Q: A tryptophan on a target helix lies against the nanobody's CDR2 loop at this site. The target is a bacterial DUF3368 domain-containing protein, with this sequence: MKKGATFDSSFWVHAVYLDLVDFLLSDFELFCARAVEKELGRDNPTSLRLKALLAERGIKQAAPKSEKIRLYGDGERSAINLALERKLLLLIDDWRPYEAAQAAGVEVVNSLAYLVGLYQQKRVTPERALSALVRITRRGTLRPEWIQSAVRIVSAIRRKGEN

The starting nanobody, numbered sequentially rather than by an antibody scheme, is: EVQLVESGGGLVQAGESLRLSCAASGSTFGIVDVGWYRQPPGKQREGVAAIFLGYKLFYAESVKGRFAISKANAKNTVYLQMNSLRPEDTAVYYCKVLGNLTFYWGQGTQVTVSS

This is the structural model for those sequences.
């Protein structure tokens, strides 16, 4: 039984950019809130990737029944409420909604923590992890301090694993 | 493969301080996120304080300015300093970490604040 997870639109975009999608499908039963799909728009690579997975039932569409968390964006609000009511892991990169989800007791993971975790499990090579971090740096949508922390952790683990 | 043991809970009067400790053992090198949660009587578990990716701090609004999270890497220990305690801080406090894509939880330590 795979653990259930849901995500917001910015996490999805970063997961596609970091090549995390196949790992996510392997690790989780993924649910996508309708509002998140809507926010990704149409006819772009990240929205098309999601639509294909929804059509193949690799990701399940869902919607929250209530709104205990009231946040700015419809997609973020829907993802958090879905995670809260169904006790799903929340995969999310936007910090303000991340704080609200954390305060409500939802388990949260951002894309960089997930990438580092894959490296820790030896499911990606050091070269692959660092290359992905360079790519996401060029995109400019994640804070440099978070990326620097991820690089530091990957570098420290690499030295330990080189016994 | 990570074991977490909380300590430092107890009964105190309003206005007093406590320091909670969470000692981590096992495969601790890969811990990326650490945090404290609490479950008040009859309520859902809620997040109190956390450090994400060794950098980004989170505090629940109700504890800002009174609680401080820290870690001692050499001791694999996470702390929660709780100052100016109030009766509404009464809860079971849990340590949580993320490592190797797995969340690990401690057994919890009771904090009771009398008025």
């Amino acid at each position: 039984m795979k653990k259930g997870a849901t995500f917001d639109s910015s996490f999805w975009v970063h997961a596609v950019y970091l090549d995390l999608v196949d790992f996510l499908l392997s690790d989780f039963e993924l649910f996508c809130a309708r509002a998140v799909e809507k926010e990704l728009g149409r006819d772009n690579p990240t929205s098309l990737r999601l639509k294909a997975l929804l059509a193949e039932r690799g990701i399940k569409q869902a919607a929250p029944k209530s709104e205990k968390i009231r946040l700015y964006g419809d997609g973020e609000r829907s993802a958090i409420n879905l995670a809260l009511e169904r006790k799903l892991l929340l995969l999310i990169d936007d910090w303000r909604p991340y704080e609200a989800a954390q305060a409500a007791g939802v388990e949260v993971v951002n894309s960089l923590a997930y990438l580092v975790g894959l490296y820790q499990q030896k499911r990606v090579t050091p070269e692959r992890a660092l290359s992905a971090l360079v790519r996401i740096t060029r995109r400019g949508t994640l804070r440099p301090e978070w990326i620097q922390s991820a690089v530091r952790i990957v570098s420290a683990i690499r030295r330990k694993g080189e016994n | 493969e990570v074991q977490l043991v909380e300590s430092g809970g107890g009964l105190v009067q309003a206005g007093e301080s406590l320091r909670l400790s969470c000692a981590a053992s096992g495969s601790t090198f890969g811990i990326v996120d650490v945090g404290w949660y609490r479950q008040p009587p009859g309520k859902q578990r809620e997040g109190v304080a956390a450090i994400f990716l060794g950098y980004k701090l989170f505090y629940a609004e109700s504890v800002k300015g009174r609680f401080a999270i820290s870690k001692a890497n050499a001791k694999n220990t996470v702390y929660l300093q709780m100052n100016s305690l109030r009766p509404e801080d009464t809860a079971v406090y849990y340590c949580k970490v993320l490592g190797n894509l797995t969340f690990y939880w401690g057994q919890g330590t009771q904090v009771t604040v009398s008025s």

How do they meet?

A: CDR2 covers that tryptophan, target W95, and its neighbors. CDR1 lies along the target helix bearing I153 and I157, while CDR3 reaches target Y114, Q121 and V109. All structures and changes in binding described here are computed, and none is measured.

Q: The first trial is F52→L in CDR2, where the phenylalanine rests on target W95, Y98, Q102 and V108. What happens?

A: It is disfavored by the calculation, so the starting design stays. The variant has no reliable modelled placement. Leucine may cover this partly aromatic patch less well in this design.

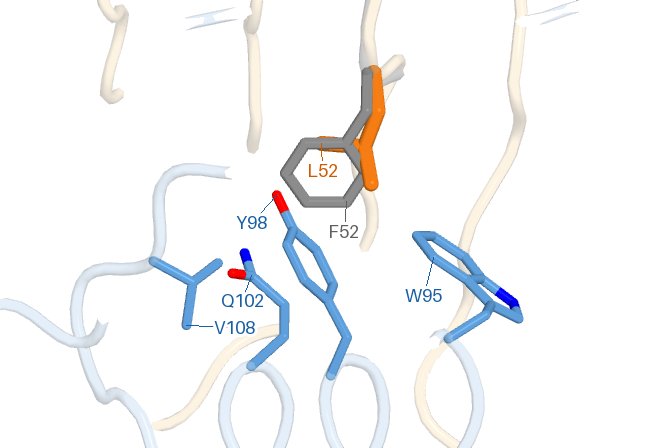
F52→L is overlaid on the earlier pose near target W95, Y98, Q102 and V108, with the old side chain gray, the new one orange and target residues blue. These views use one predicted model apiece and draw its polar contacts as dashes; the text follows the consensus of the predictions, so the two can differ.

Q: K96 in CDR3 only grazes target Q102. What about K96→G?

A: That comes out far behind in the prediction, with no dependable pose, and is dropped. So slight a contact doesn't explain the loss. Glycine may loosen the base of CDR3.

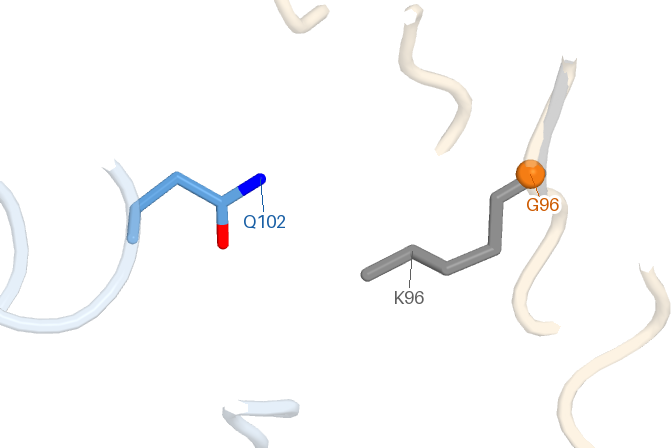
K96→G is overlaid on the earlier pose beside target Q102.

Q: L101, also in CDR3, sits against target Y114, G117, L118 and Q121. How does L101→Y do?

A: It is expected to be a much weaker binder, and leucine stays. No trustworthy pose emerges. The likely difficulty is fitting a long, rigid ring so close to the target helix.

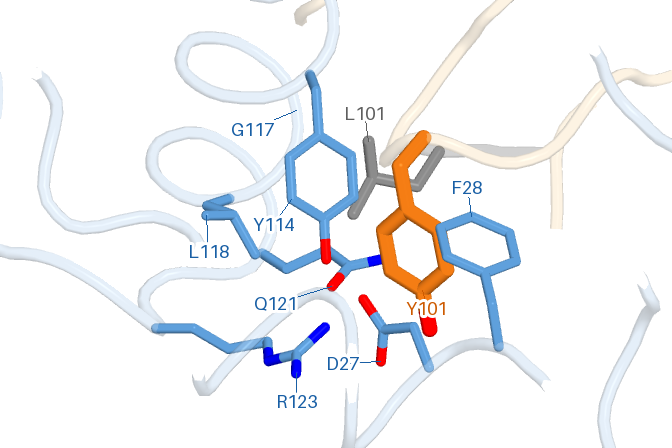
L101→Y is shown with target Y114, G117, L118 and Q121.

Q: In CDR1, V32 touches target V116 and I153. What does V32→L do?

A: The substitution is predicted to be harmful and is set aside. The variant's placement is uncertain, but leucine's extra reach could crowd a space that valine already fills.

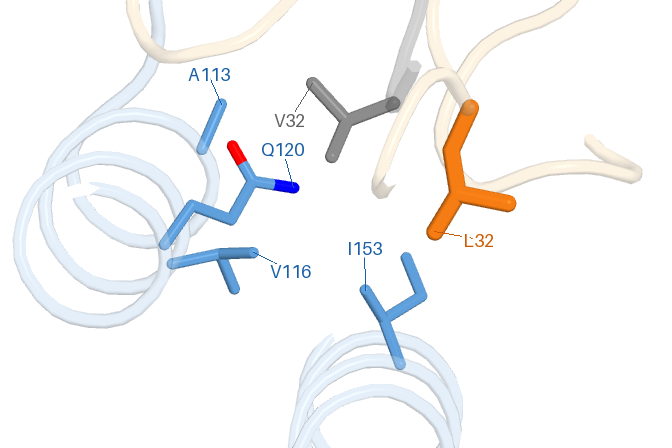
V32→L is overlaid on the earlier pose among target A113, V116, Q120 and I153.

Q: Nearby, G30 makes a backbone hydrogen bond to target Q120. And G30→V?

A: The calculation favors it, and it becomes the best design so far. V30 keeps the hydrogen bond and adds contact with target I153 and I157. Its neighbors adjust: binder V32 trades target I153 for A113, and binder F29 loses its packing on target K160. The gain probably comes from covering two greasy side chains that glycine could not.

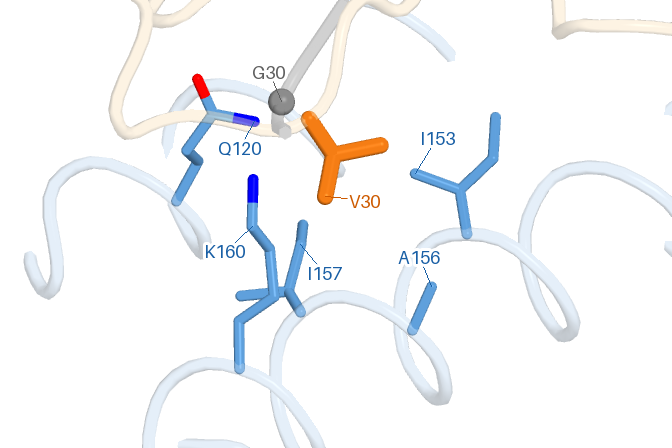
G30→V is shown with target Q120, I153 and I157.

Q: With V30 in place, L53 in CDR2 contacts target L112, A113, W146 and I153. How does L53→W fare?

A: It comes out behind in the prediction, so leucine remains. Tryptophan keeps those partners and adds target V116, S149 and A150, while binder V32 loses target A113. The large ring may push neighboring packing out of place, so touching more need not mean fitting better.

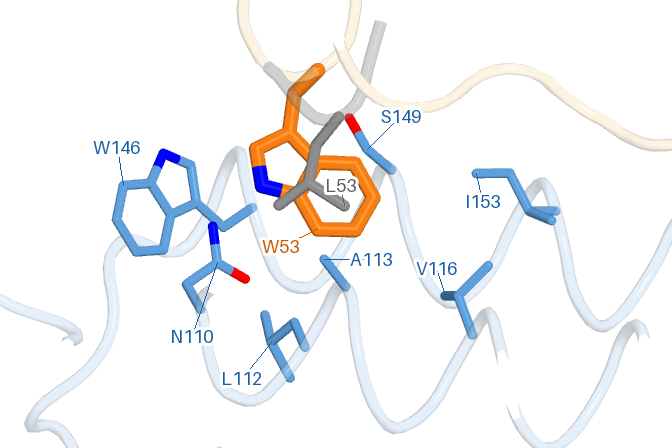
L53→W is shown with target L112, A113, V116, W146, S149 and I153.

Q: And L53→P, replacing the same leucine on the same hydrophobic patch?

A: Proline is strongly disfavored by the calculation and is not kept. The prediction settles on no convincing pose. Proline has less reach and restricts the backbone, which may distort CDR2. Both trials suggest that leucine's shape suits this spot.

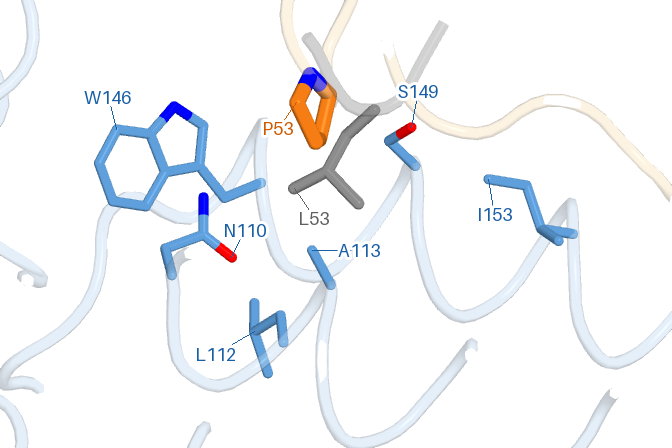
L53→P is shown with target L112, A113, W146 and I153.

Q: V30 bonds to target Q120 through its backbone and lies on I153 and I157. What of V30→F?

A: The prediction is essentially unchanged, and valine stays. Phenylalanine makes the same bond and meets the same two isoleucines. The position seems to reward hydrophobic cover and to tolerate extra bulk without profiting from it.

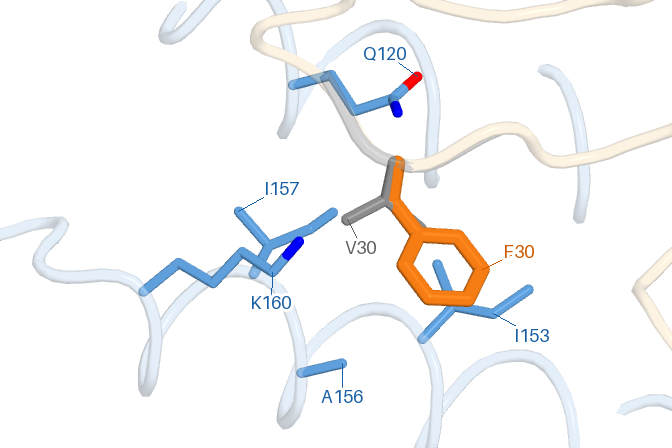
V30→F is shown with target Q120, I153 and I157.

Q: Back at L101, against target Y114, G117, L118 and Q121, what does L101→N give?

A: It is expected to be a stronger binder, and N101 joins V30 in the best design so far. Asparagine still lies on target Y114 and G117, leaves L118, and forms hydrogen bonds to the Y114 backbone and to Q121. Either the bonds or its more compact shape could be responsible, and this trial cannot separate them.

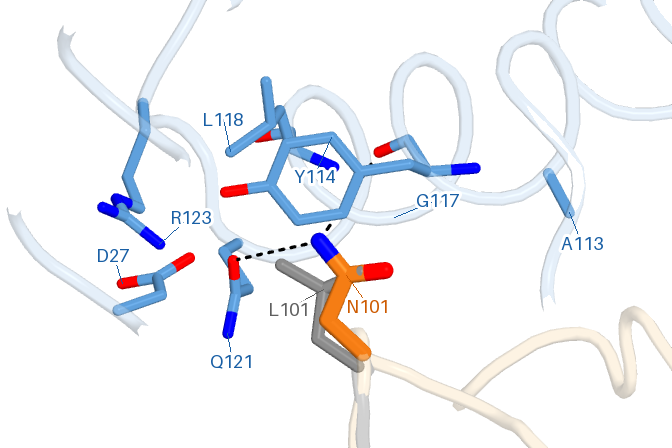
L101→N is shown with target Y114, G117, L118 and Q121.

Q: F58 in CDR2 covers target W95, E99, Q102 and A103. What is the outcome of F58→W?

A: This substitution is predicted to be helpful and is carried forward with V30 and N101. Tryptophan touches the same four residues, so no new partner explains the gain. Its broader ring plausibly covers that helix face more fully.

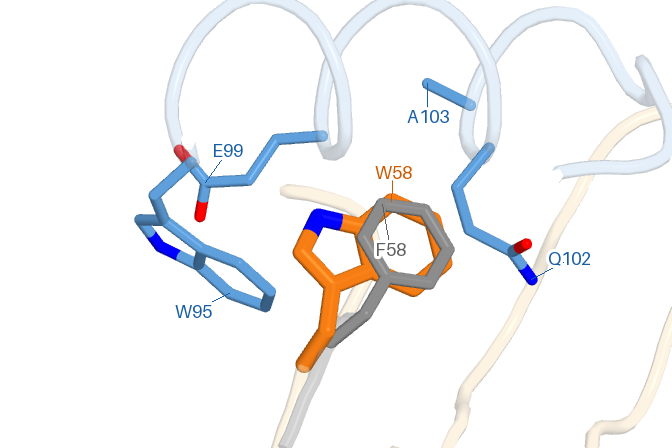
F58→W is shown with target W95, E99, Q102 and A103.

Q: G54, in the same loop, just brushes target S149. How about G54→L?

A: The variant falls behind in the prediction, and glycine is retained. Leucine does reach target I153, so its contacts don't account for the loss. The loop may need a backbone shape that glycine adopts more easily.

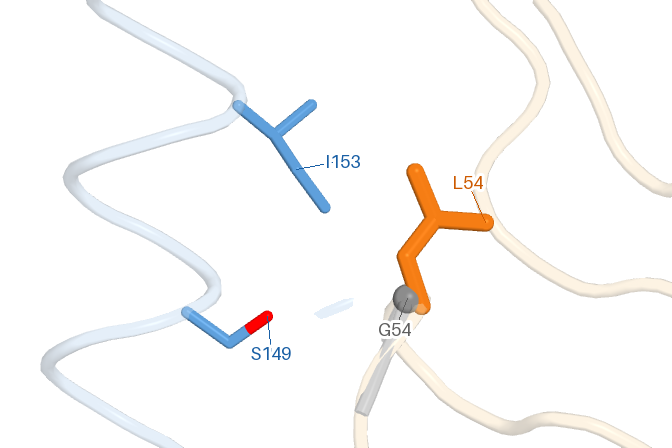
G54→L is shown with target S149 and I153.

Q: F52 now rests on target W95 and Y98. What does F52→L do in this background?

A: This time it is predicted to be harmless, though no improvement, so phenylalanine stays. Leucine keeps both contacts and adds target W146. Since the same substitution was disfavored in the starting design, the ring's value seems to depend on context. The three accepted substitutions may steady the interface enough to spare it, but none can be singled out.

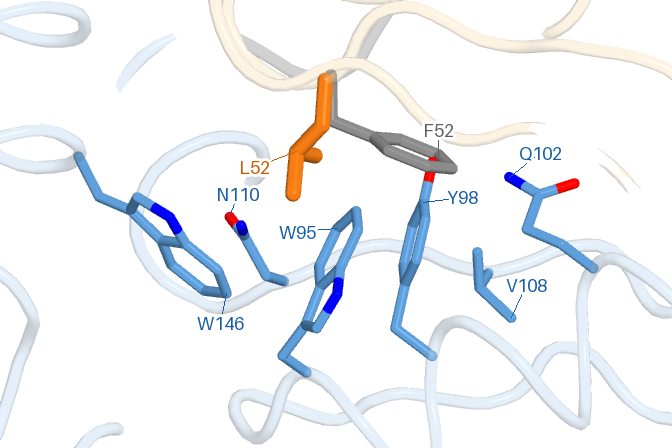
F52→L is shown with target W95, Y98 and W146.

Q: N100 in CDR3 has a backbone hydrogen bond to target Q121. What follows from N100→V?

A: A weaker binder is expected, and the substitution is dropped. Valine packs against target Q121 but loses the bond. Further off, binder F29 leaves target Q120, binder V30 leaves I157, and binder Y37 loses its hydrogen bond to Q102. A branched side chain may reshape the loop and shift the whole nanobody.

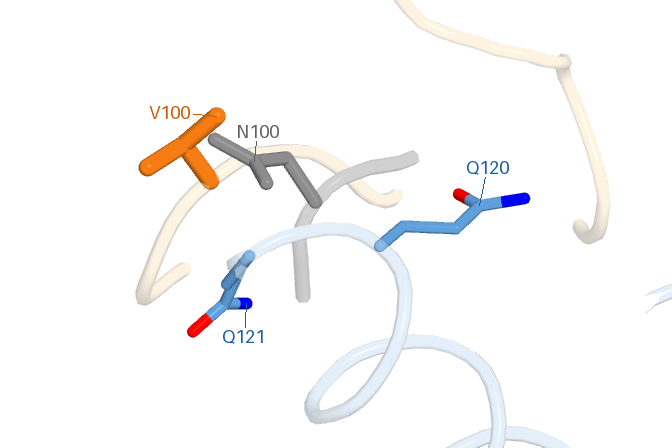
N100→V is shown with target Q120 and Q121.

Q: N101 lies on target Y114, G117 and Q121, with hydrogen bonds to Q121 and the Y114 backbone. What about N101→A?

A: The two come out about level in the prediction, and asparagine stays. Alanine keeps contact with target Y114 and G117 but makes neither bond. Meanwhile binder L53 picks up target N110, and binder N100 packs against Q121. The bonds thus look dispensable. With tyrosine far behind leucine, and asparagine ahead of it, compactness is the likelier requirement.

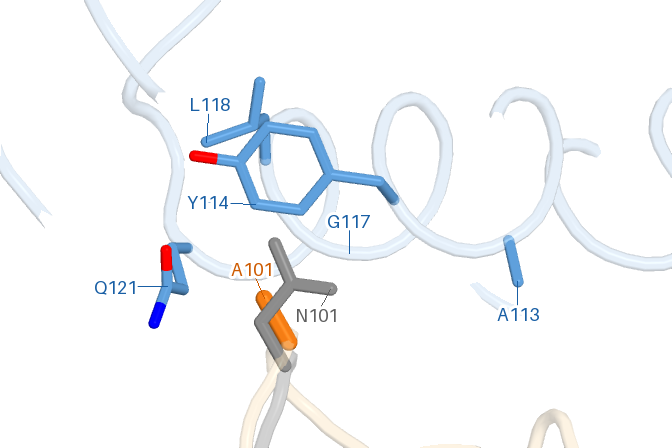
N101→A is shown with target Y114, G117 and Q121.

Q: G99 in CDR3 makes only glancing contact with target Q120. How does G99→E turn out?

A: It is disfavored by the calculation, so glycine remains. Glutamate also hardly meets target Q120. Binder N100 gains packing on target Q121, but binder F29 loses Q120, binder V32 loses I153, and binder G47 loses its backbone hydrogen bond to Q102. A charged side chain with no good partner may unsettle the fit at a distance.

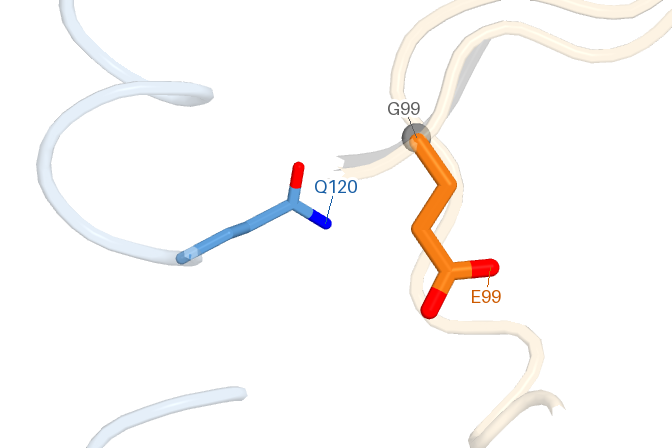
G99→E is shown beside target Q120.

Q: D33 in CDR1 is at the edge of contact with target Y98 and V108. What does D33→F bring?

A: It is predicted to be very harmful and is not adopted. No reliable pose is found, and aspartate's faint contacts don't explain why. There may be too little room for a ring, or aspartate may support the nanobody's own loops.

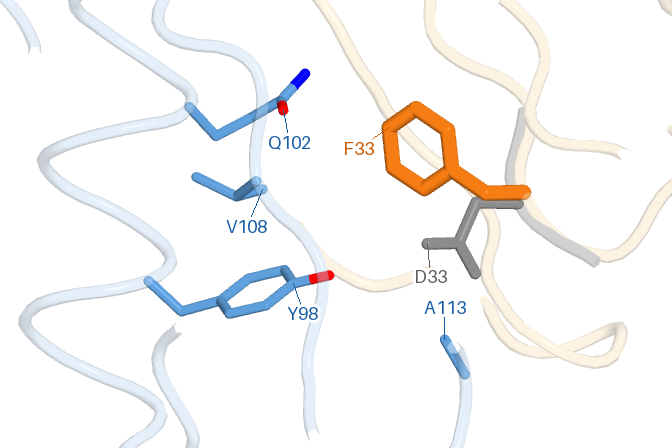
D33→F is overlaid on the earlier pose near target Y98, Q102, V108 and A113.

Q: Which design is best overall?

A: The one carrying G30→V + F58→W + L101→N. It comes out far ahead of the start in the prediction, and its interface is modelled with confidence. Its sequence is: EVQLVESGGGLVQAGESLRLSCAASGSTFVIVDVGWYRQPPGKQREGVAAIFLGYKLWYAESVKGRFAISKANAKNTVYLQMNSLRPEDTAVYYCKVLGNNTFYWGQGTQVTVSS

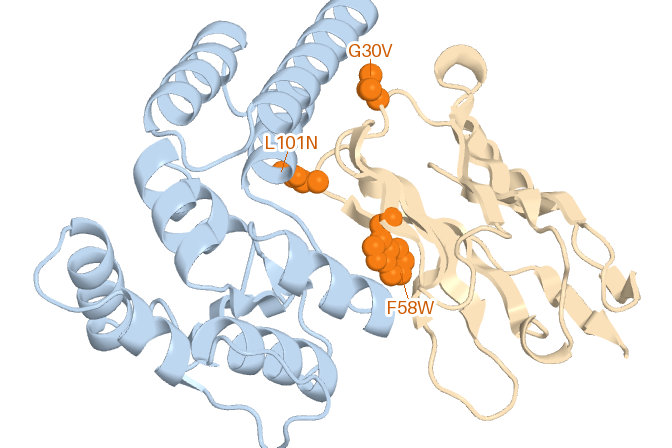
The final complex has the target in pale blue, the binder in pale orange and the side chains that differ from the start as orange spheres.

Q: What does this target want from a binder?

A: The predictions favor hydrophobic cover sized to each patch. At binder position 58, that means a broad aromatic over target W95 through A103. Position 30 takes valine or phenylalanine against the target helix bearing I157. Leucine suits position 53 against target L112, A113 and W146, and valine suits 32. Position 52 accepts phenylalanine, or leucine in the improved background. Position 101 is best kept compact against target Y114 and G117, with hydrogen bonds apparently optional.

The modelled interface also rests on backbone hydrogen bonds from binder V30 to target Q120 and from binder N100 to Q121. Binder Y37 and G47 bond to target Q102, and binder F103 covers L89, E107 and V109, though none of those three was varied.

The predictions argue against extra bulk at binder positions 32, 53 and 101, proline at 53 and valine at 100. They also favor keeping binder D33, G54, K96 and G99, which hardly touch the target yet each came out behind with the replacement tried.